The target is a core-binding (CB) domain-containing protein from Mycobacterium, and the chain used here may be just one domain of it.

Target sequence: MSRISTIHITGPPTAFGAYSRAWVEQRPISGSTRAPYRRLLTEHILPTFAALSVSDISAEAVAIWHADTAPSTPVTRIHAYALLRSIMQDALDRNLIEFNPCARLRM

Its binding site is a largely helical surface with adjoining loops, and the binder is a nanobody.

Starting nanobody: QVQLQESGGGLVQAGGSLRLSCAASGNISSKDARGWYRQAPGKEREFVAAIILRSYTIYADSVKGRFTISRDNAKNTVYLQMNSLKPEDTAVYYCASGSGDYWGQGTQVTVSS

A model of the two together, with the target as the first chain:
Amino acid sequence: MSRISTIHITGPPTAFGAYSRAWVEQRPISGSTRAPYRRLLTEHILPTFAALSVSDISAEAVAIWHADTAPSTPVTRIHAYALLRSIMQDALDRNLIEFNPCARLRM
Amino acid sequence: QVQLQESGGGLVQAGGSLRLSCAASGNISSKDARGWYRQAPGKEREFVAAIILRSYTIYADSVKGRFTISRDNAKNTVYLQMNSLKPEDTAVYYCASGSGDYWGQGTQVTVSS
């Protein structure tokens, strides 16, 4: 008999995974617009950031992630970055963070 | 889709050390972020540490220099080495996967003075 993570506990509201999924699902947009956001989030953003608190996503982490993301498909990289920036702007607007870590993407 | 199992908690004296483990099964990639959170009685769950992008580590300020996160991809396991433990580290420690939707049941760490 294994005790396993079959008992699912929703992560805290400020965990990026939960926050970003809620953001994508709650926007007043069409399903045809939402589906690409879900794919970008799932394929390019969540693997890196889901386990972080929204407040612990630093500009350094964003810069490293951006350099690694979709190296052969620049349009996808641009869209993934723009989506992350939009989610983090919402967190800034809600006073969960003090600055948008995507606003200063410099090397 | 992902199942997580924490272990390694216990009772330890201040200044001591513990190593927590989080074994994952299911469809998880070595590039997926893995992290640790903790929740003390009467407090909200807080971020402790994460490993992202295969090897980049991030720590909460309260644990920097004392805690080290690492991963063993062959075992699908991440570790949290906790050194120089303090009574304020007392909490239930939870691991999380890249999805952010799954948490283990938690493992209790109690640090006595």
């Amino acid at each position: 008999m294994s005790r396993i993570s079959t008992i699912h506990i929703t992560g805290p509201p400020t965990a990026f995974g939960a926050y970003s999924r809620a953001w994508v699902e709650q926007r007043p947009i069409s399903g045809s617009t939402r589906a690409p956001y879900r794919r970008l989030l799932t394929e390019h953003i969540l693997p890196t950031f889901a386990a972080l608190s929204v407040s612990d996503i630093s500009a350094e982490a964003v810069a490293i992630w951006h350099a690694d993301t979709a190296p052969s498909t620049p349009v996808t990289r641009i869209h993934a970055y723009a989506l992350l920036r939009s989610i983090m702007q919402d967190a800034l607007d809600r006073n969960l963070i003090e600055f948008n870590p995507c606003a200063r993407l410099r090397m | 889709q992902v199942q997580l199992q924490e272990s390694g908690g216990g009772l330890v004296q201040a200044g001591g050390s513990l190593r927590l483990s989080c074994a994952a099964s299911g469809n998880i990639s070595s590039k997926d972020a893995r992290g640790w959170y903790r929740q003390a009685p009467g407090k909200e769950r807080e971020f402790v540490a994460a490993i992202i992008l295969r090897s980049y580590t991030i720590y909460a300020d309260s644990v920097k220099g004392r805690f080290t996160i690492s991963r063993d991809n062959a075992k699908n396991t991440v570790y949290l080495q906790m050194n120089s433990l303090k009574p304020e580290d007392t909490a239930v420690y939870y691991c999380a996967s890249g999805s952010g939707d799954y948490w283990g049941q938690g493992t209790q760490v109690t640090v006595s003075s």

Both chains are numbered sequentially, without an antibody scheme. The site offers exposed backbone from target Pro47 to Ser53, a nonpolar patch around Ile64 and Trp65, and acidic Glu60 and Asp68. Initially, the nanobody's CDR2 loop covers the patch, its Lys31 forms a salt bridge with target Asp68, and its framework residues Tyr37 and Phe47 meet the loop around target Leu52. All structures, and all verdicts on whether a change helps, harms or preserves binding, are computed rather than measured. Each mutant is made from, and compared with, the best design so far, called the incumbent.

The first mutant carries Gly98→Thr in CDR3, where the glycine only grazes target Leu46 and Ala50. Predicted binding is greatly reduced. No reliable bound structure emerges, so it is only an inference that the branched side chain lacks room in this setting.

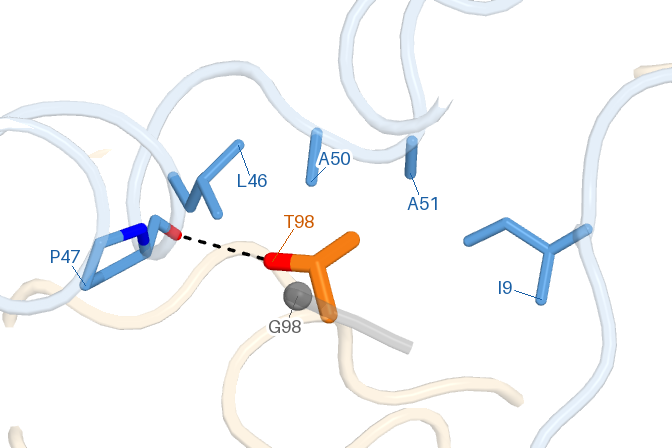
Gly98→Thr is shown near target Leu46, Pro47 and Ala50, with the old residue gray, the new one orange and target residues blue. Here and below, any dashes link polar atoms that lie close in one sampled model; the text goes by what most predictions agree on, which may be fewer bonds.

Ile52→Trp in CDR2 comes with Gly100→Trp in CDR3. The isoleucine rests on target Thr48 and Leu52, while the glycine brushes target Arg21. This is a far poorer predicted binder, with no dependable placement. Either bulky indole could be responsible.

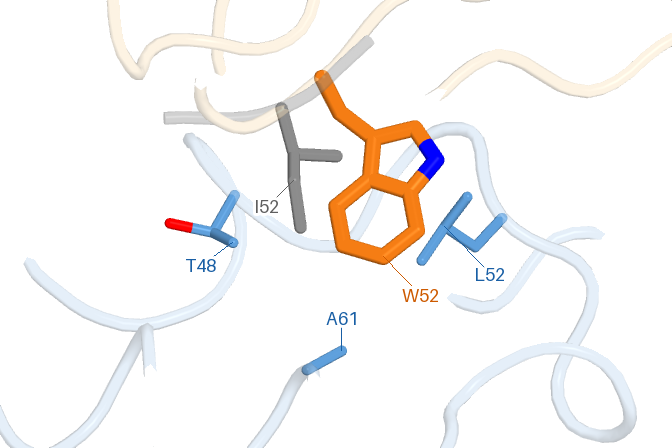
Ile52→Trp is shown with target Thr48, Leu52 and Ala61.

Tyr56→Trp replaces a CDR2 ring that hydrogen-bonds to target Glu60 and lies against Glu60, Ala61 and Ile64. The change is computed to be unfavorable, and the complex becomes uncertain. The missing hydroxyl or the larger ring may be the cause.

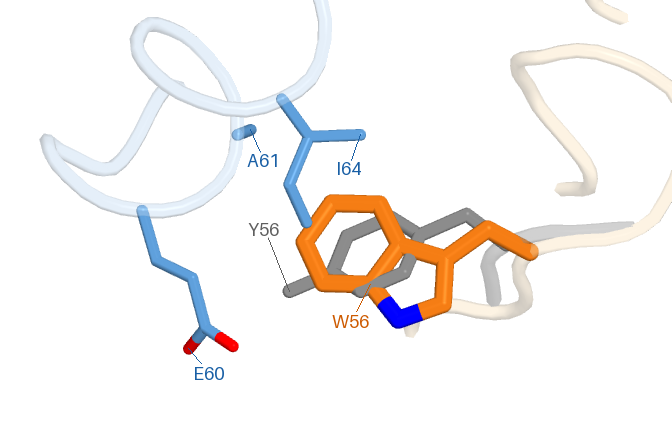
Tyr56→Trp appears beside target Glu60, Ala61 and Ile64.

Ala33→Gly and Leu53→Gly are tried together. Ala33, in CDR1, shares a backbone hydrogen bond with target Pro47 and touches Thr48; Leu53, in CDR2, covers target Thr48, Ile64 and Trp65. Predicted binding falls sharply. With no trustworthy pose, lost packing and looser loops are only plausible explanations.

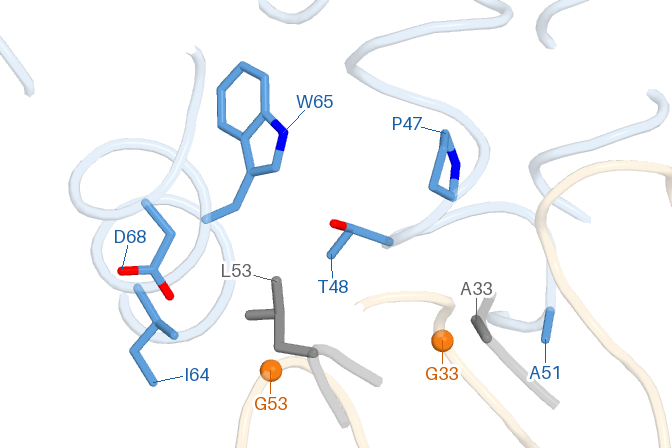
Ala33→Gly and Leu53→Gly are shown with target Pro47, Thr48, Ile64 and Trp65.

The next mutant combines Ala33→Gly with Gly98→Thr, altering the alanine at target Pro47 and Thr48 and the glycine near target Leu46 and Ala50. It is a better predicted binder and replaces the starting design as incumbent. The nanobody shifts, and Thr98 hydrogen-bonds to the backbone of target Pro47 and Thr48 while its own backbone pairs with target Ala50 and Ala51. Binder Ser99 gains a backbone bond to target Pro47. Binder Lys31 moves to the backbone of target Glu43, and binder Arg54 takes over the salt bridge to Asp68. Since Thr98 alone was strongly unfavorable, removing the methyl group at position 33 probably permits the pose in which threonine is useful.

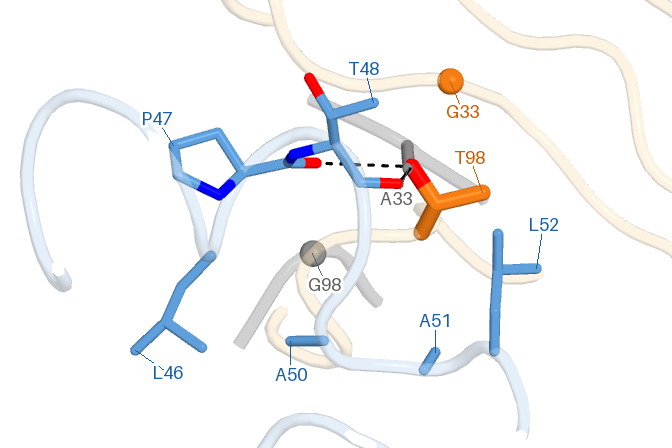
Gly98→Thr and Ala33→Gly are shown along target Pro47, Thr48, Ala50 and Ala51.

Asp32→Lys in CDR1 and Gly100→Tyr alter residues in marginal contact with target Pro47 and Ala51, respectively. The pair is computed to be strongly unfavorable. No convincing complex results, and the effects of charge reversal and added bulk cannot be separated.

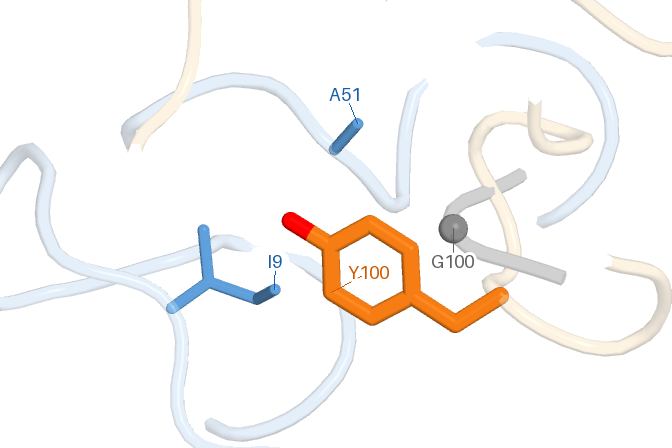
Gly100→Tyr appears with target Ile9 and Ala51.

Leu53→Gln puts an amide where leucine lies against target Thr48, Ile64 and Trp65. Predicted binding is greatly improved, and the change is kept. Gln53 hydrogen-bonds to target Thr48 and packs against Asp68, while the framework gains contacts with target Pro12, Ala51 and Asp56. A polar partner for Thr48 seems worth more here than leucine's nonpolar packing.

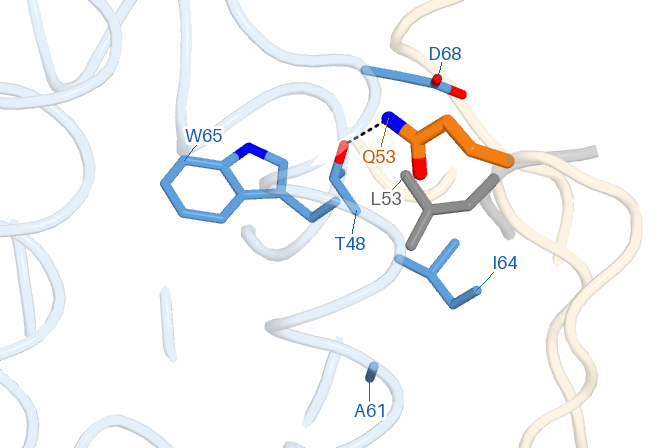
Leu53→Gln is shown among target Thr48, Ile64, Trp65 and Asp68.

Tyr56→Asn is paired with Ser99→Leu. The tyrosine rests on target Glu60, Ala61 and Ile64, and the serine holds target Pro47 by packing and a backbone bond. The result is a much poorer predicted binder. In a shifted pose, Asn56 touches target Ile64 and bonds to Asp68, Leu99 meets target Leu46, and binder Lys31 loses its hydrogen bonds. The new contacts apparently fail to repay the losses, though neither change can be singled out.

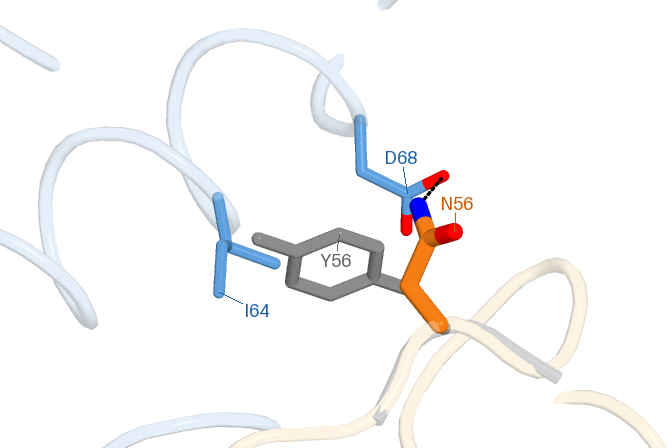
Tyr56→Asn is shown near target Ile64 and Asp68, with the old binder laid onto the new pose.

Gln53→Met removes the amide that bonds to target Thr48 beside Asp68. Predicted binding is much reduced. Methionine recovers leucine's contacts with target Thr48, Ile64 and Trp65, but binder Arg54 loses its salt bridge. Giving up both polar interactions probably explains the cost.

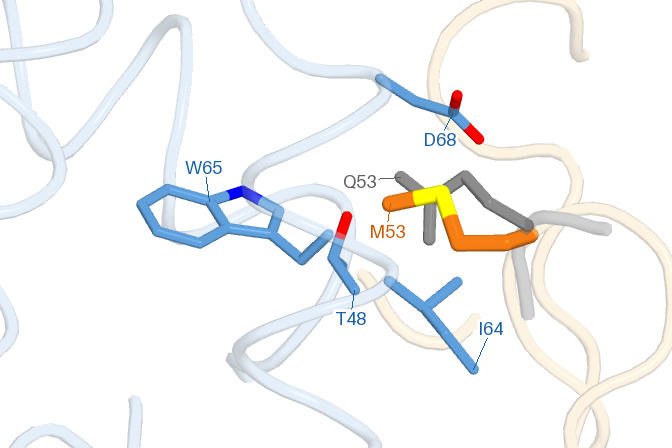
Gln53→Met appears among target Thr48, Ile64, Trp65 and Asp68.

Gln53→Asn shortens that same partner of target Thr48 and Asp68 by one carbon. This is computed to be highly unfavorable. Asn53 bonds instead to target Asp68 and the Ile64 backbone, and the binder's Arg54 bridge again disappears. The amide's reach appears to matter as much as its chemistry.

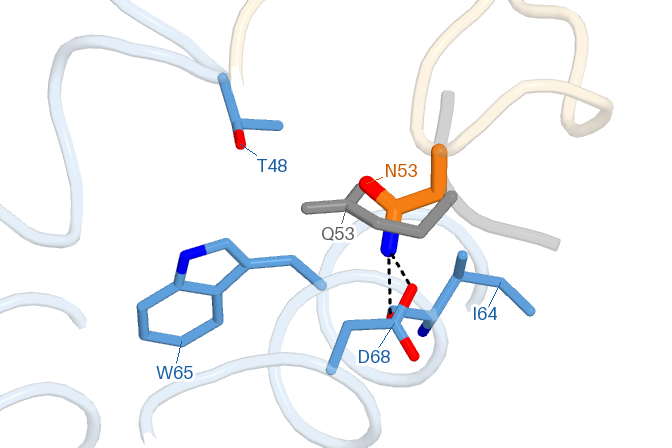
Gln53→Asn is shown with target Thr48, Ile64, Trp65 and Asp68.

Asp32→Asn neutralizes a residue that scarcely reaches target Pro47. Predicted binding is improved, making this mutant the incumbent. The contacts stay the same and do not explain the gain, although less negative charge may suit an acidic site.

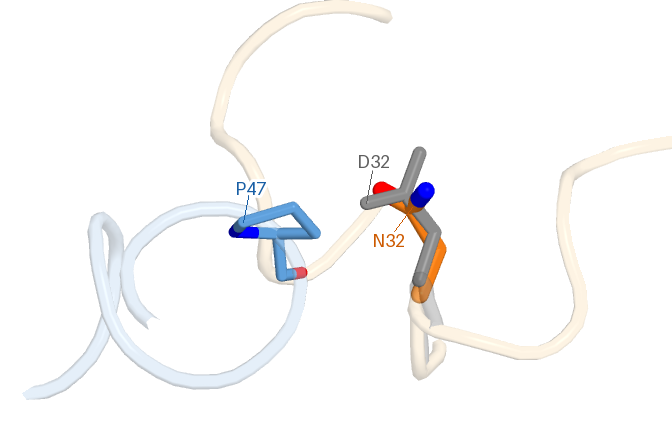
Asp32→Asn appears beside target Pro47.

Thr98→Leu replaces the residue that bonds to the backbone of target Pro47, Thr48, Ala50 and Ala51. The mutant is a far poorer predicted binder. Leucine reaches target Leu52 but keeps only the bond to Ala51, suggesting that nonpolar bulk cannot stand in for a small hydroxyl-bearing side chain.

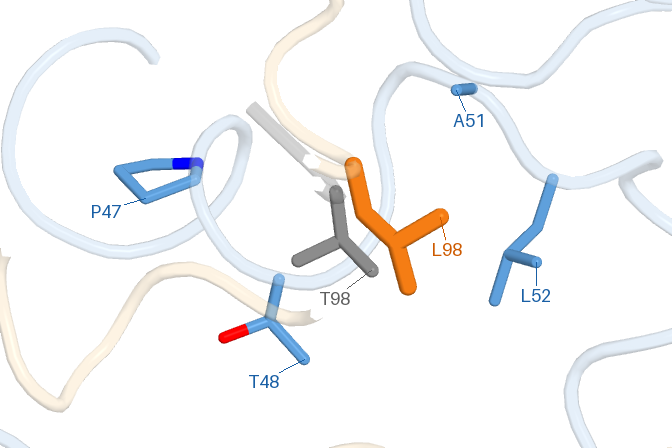
Thr98→Leu is shown with target Pro47, Thr48, Ala51 and Leu52.

Ser99→Glu introduces a charge where serine packs and bonds with target Pro47. Predicted binding drops steeply. The nanobody moves, the Glu99 backbone bonds to target Arg21, and binder Lys31 releases target Glu43, Pro47 and Thr48. The longer, charged side chain probably cannot be accommodated in the incumbent's pose.

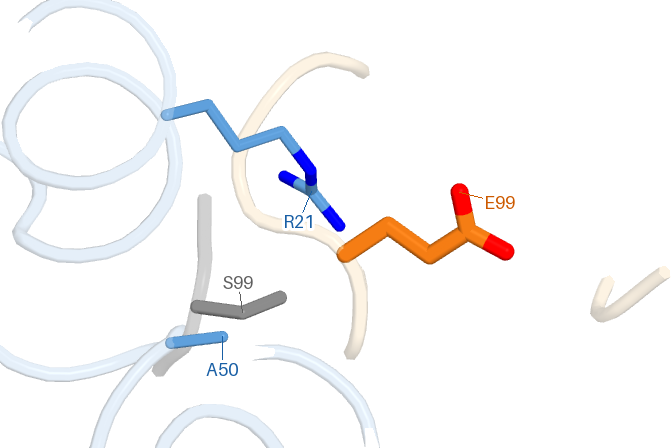
Ser99→Glu is shown near target Arg21 and Ala50, with the old binder overlaid on the new pose.

Gly33→Asn adds a side chain where glycine skims target Pro47. The change is computed to be unfavorable. Asn33 gains a hydrogen bond to target Thr48, but binder Lys31 loses the same three contacts, so one local bond seems to cost a neighbor more than it earns.

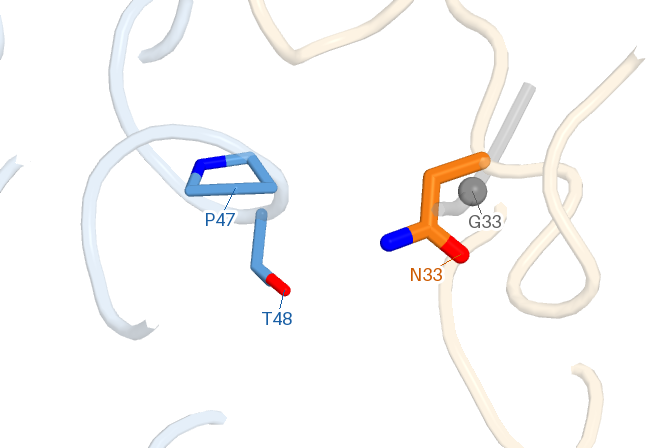
Gly33→Asn appears with target Pro47 and Thr48.

Gly33→Leu and Ser99→Asn alter two neighbors of target Pro47, the first in faint contact and the second hydrogen-bonded. Together they give a much poorer predicted binder. In a displaced pose, Leu33 bonds through its backbone to target Pro47 and touches Ala51 and Leu52, while Asn99 finds no lasting partner. Crowding at position 33 is plausible, but either change may contribute.

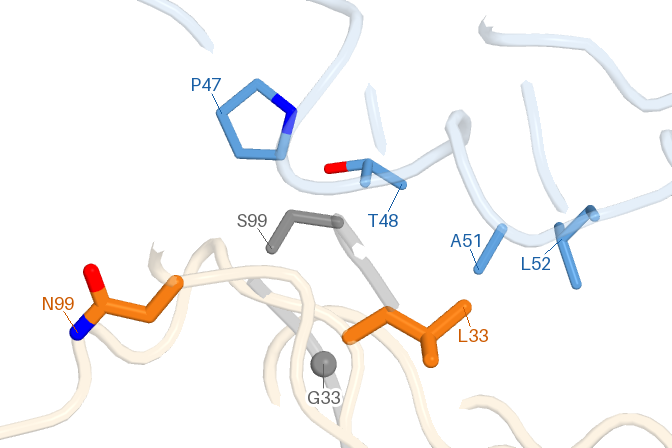
Gly33→Leu and Ser99→Asn are shown with target Pro47, Ala51 and Leu52, the old binder superposed on the new pose.

Thr98→Gly restores the starting residue in place of the threonine bonded to target Pro47, Thr48, Ala50 and Ala51. Predicted binding is reduced. The pose shifts and glycine makes only glancing contacts, although binder Gly33 and Tyr37 gain bonds to the target backbone. Threonine thus appears to contribute in its own right alongside Gly33.

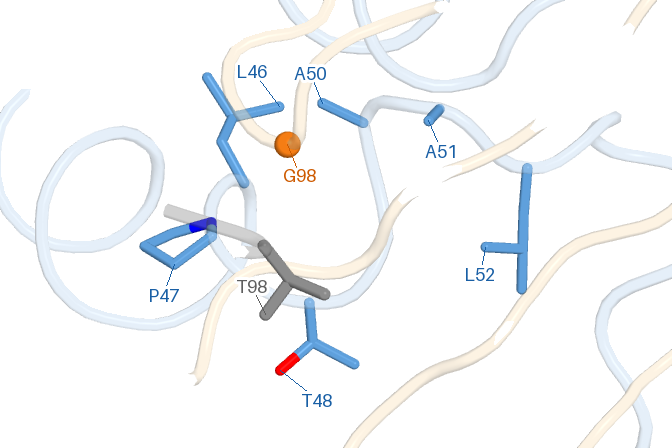
Thr98→Gly is shown along target Pro47, Thr48, Ala50 and Ala51.

Ala50→Gly in the binder's CDR2 accompanies Ser99→Asn. The alanine lightly touches target Leu52, and the serine engages target Pro47. The combination is computed to be very unfavorable. Asn99 preserves serine's contacts, but Gly50 has no stable partner, and binder Lys31 loses its hold on target Pro47 and Thr48. The harm may be indirect and cannot be assigned to one change.

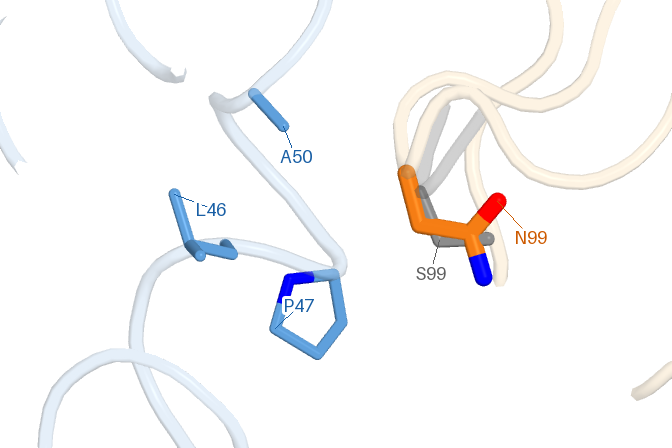
Ser99→Asn appears beside target Leu46, Pro47 and Ala50.

Gln53→Tyr places a phenol where glutamine meets target Thr48 and Asp68. Predicted binding is greatly reduced. Tyrosine still bonds to Thr48 and adds packing against target Ile64 and Trp65, yet binder Arg54 loses its salt bridge, as with methionine and asparagine. The Thr48 bond seems insufficient if that neighbor is disturbed.

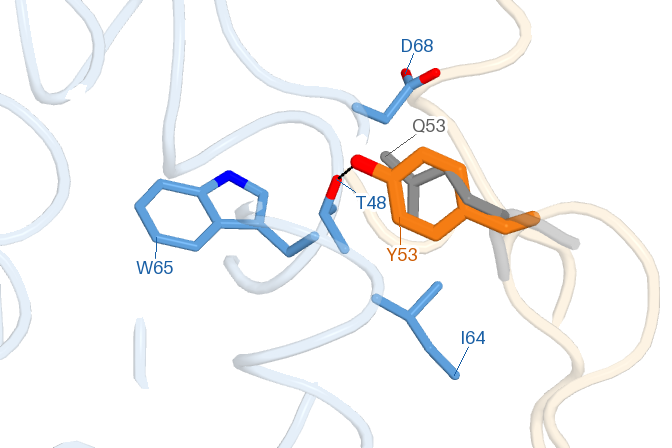
Gln53→Tyr is shown among target Thr48, Ile64, Trp65 and Asp68.

The best design overall carries Asp32→Asn, Ala33→Gly, Leu53→Gln and Gly98→Thr. It is a far better predicted binder than the starting nanobody, with a confidently modelled interface.

Final nanobody: QVQLQESGGGLVQAGGSLRLSCAASGNISSKNGRGWYRQAPGKEREFVAAIIQRSYTIYADSVKGRFTISRDNAKNTVYLQMNSLKPEDTAVYYCASTSGDYWGQGTQVTVSS

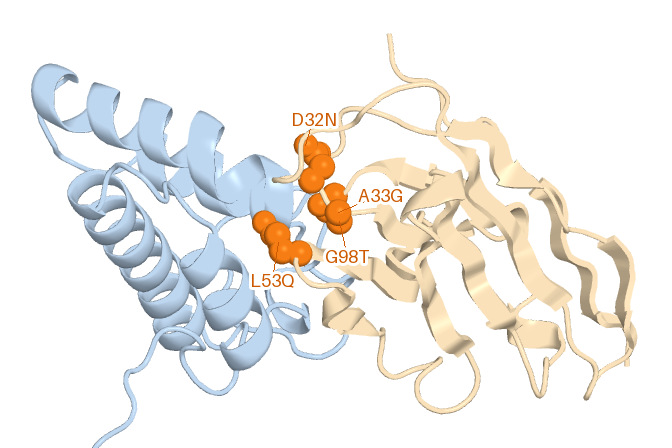
The final complex shows the target in pale blue, the binder in pale orange and the changed side chains as orange spheres.

The predictions favor a binder that hydrogen-bonds to the target backbone from Pro47 to Ala51 through small polar residues, Thr98 and Ser99, with glycine at position 33 apparently allowing the fit. In CDR1 they favor neutral Asn32 beside a Lys31 that reaches the backbone of target Glu43. In CDR2 they favor Gln53, which bonds to target Thr48 while leaving binder Arg54 paired with target Asp68. Binder Ile52 and Tyr56 supply packing over target Ala61 and Ile64, supported by framework Tyr37 and Phe47 at target Ala51 and Leu52. The predictions disfavor larger residues at binder positions 33, 98 and 99, tryptophan at 56, and new local contacts gained at the expense of those made by Lys31 or Arg54.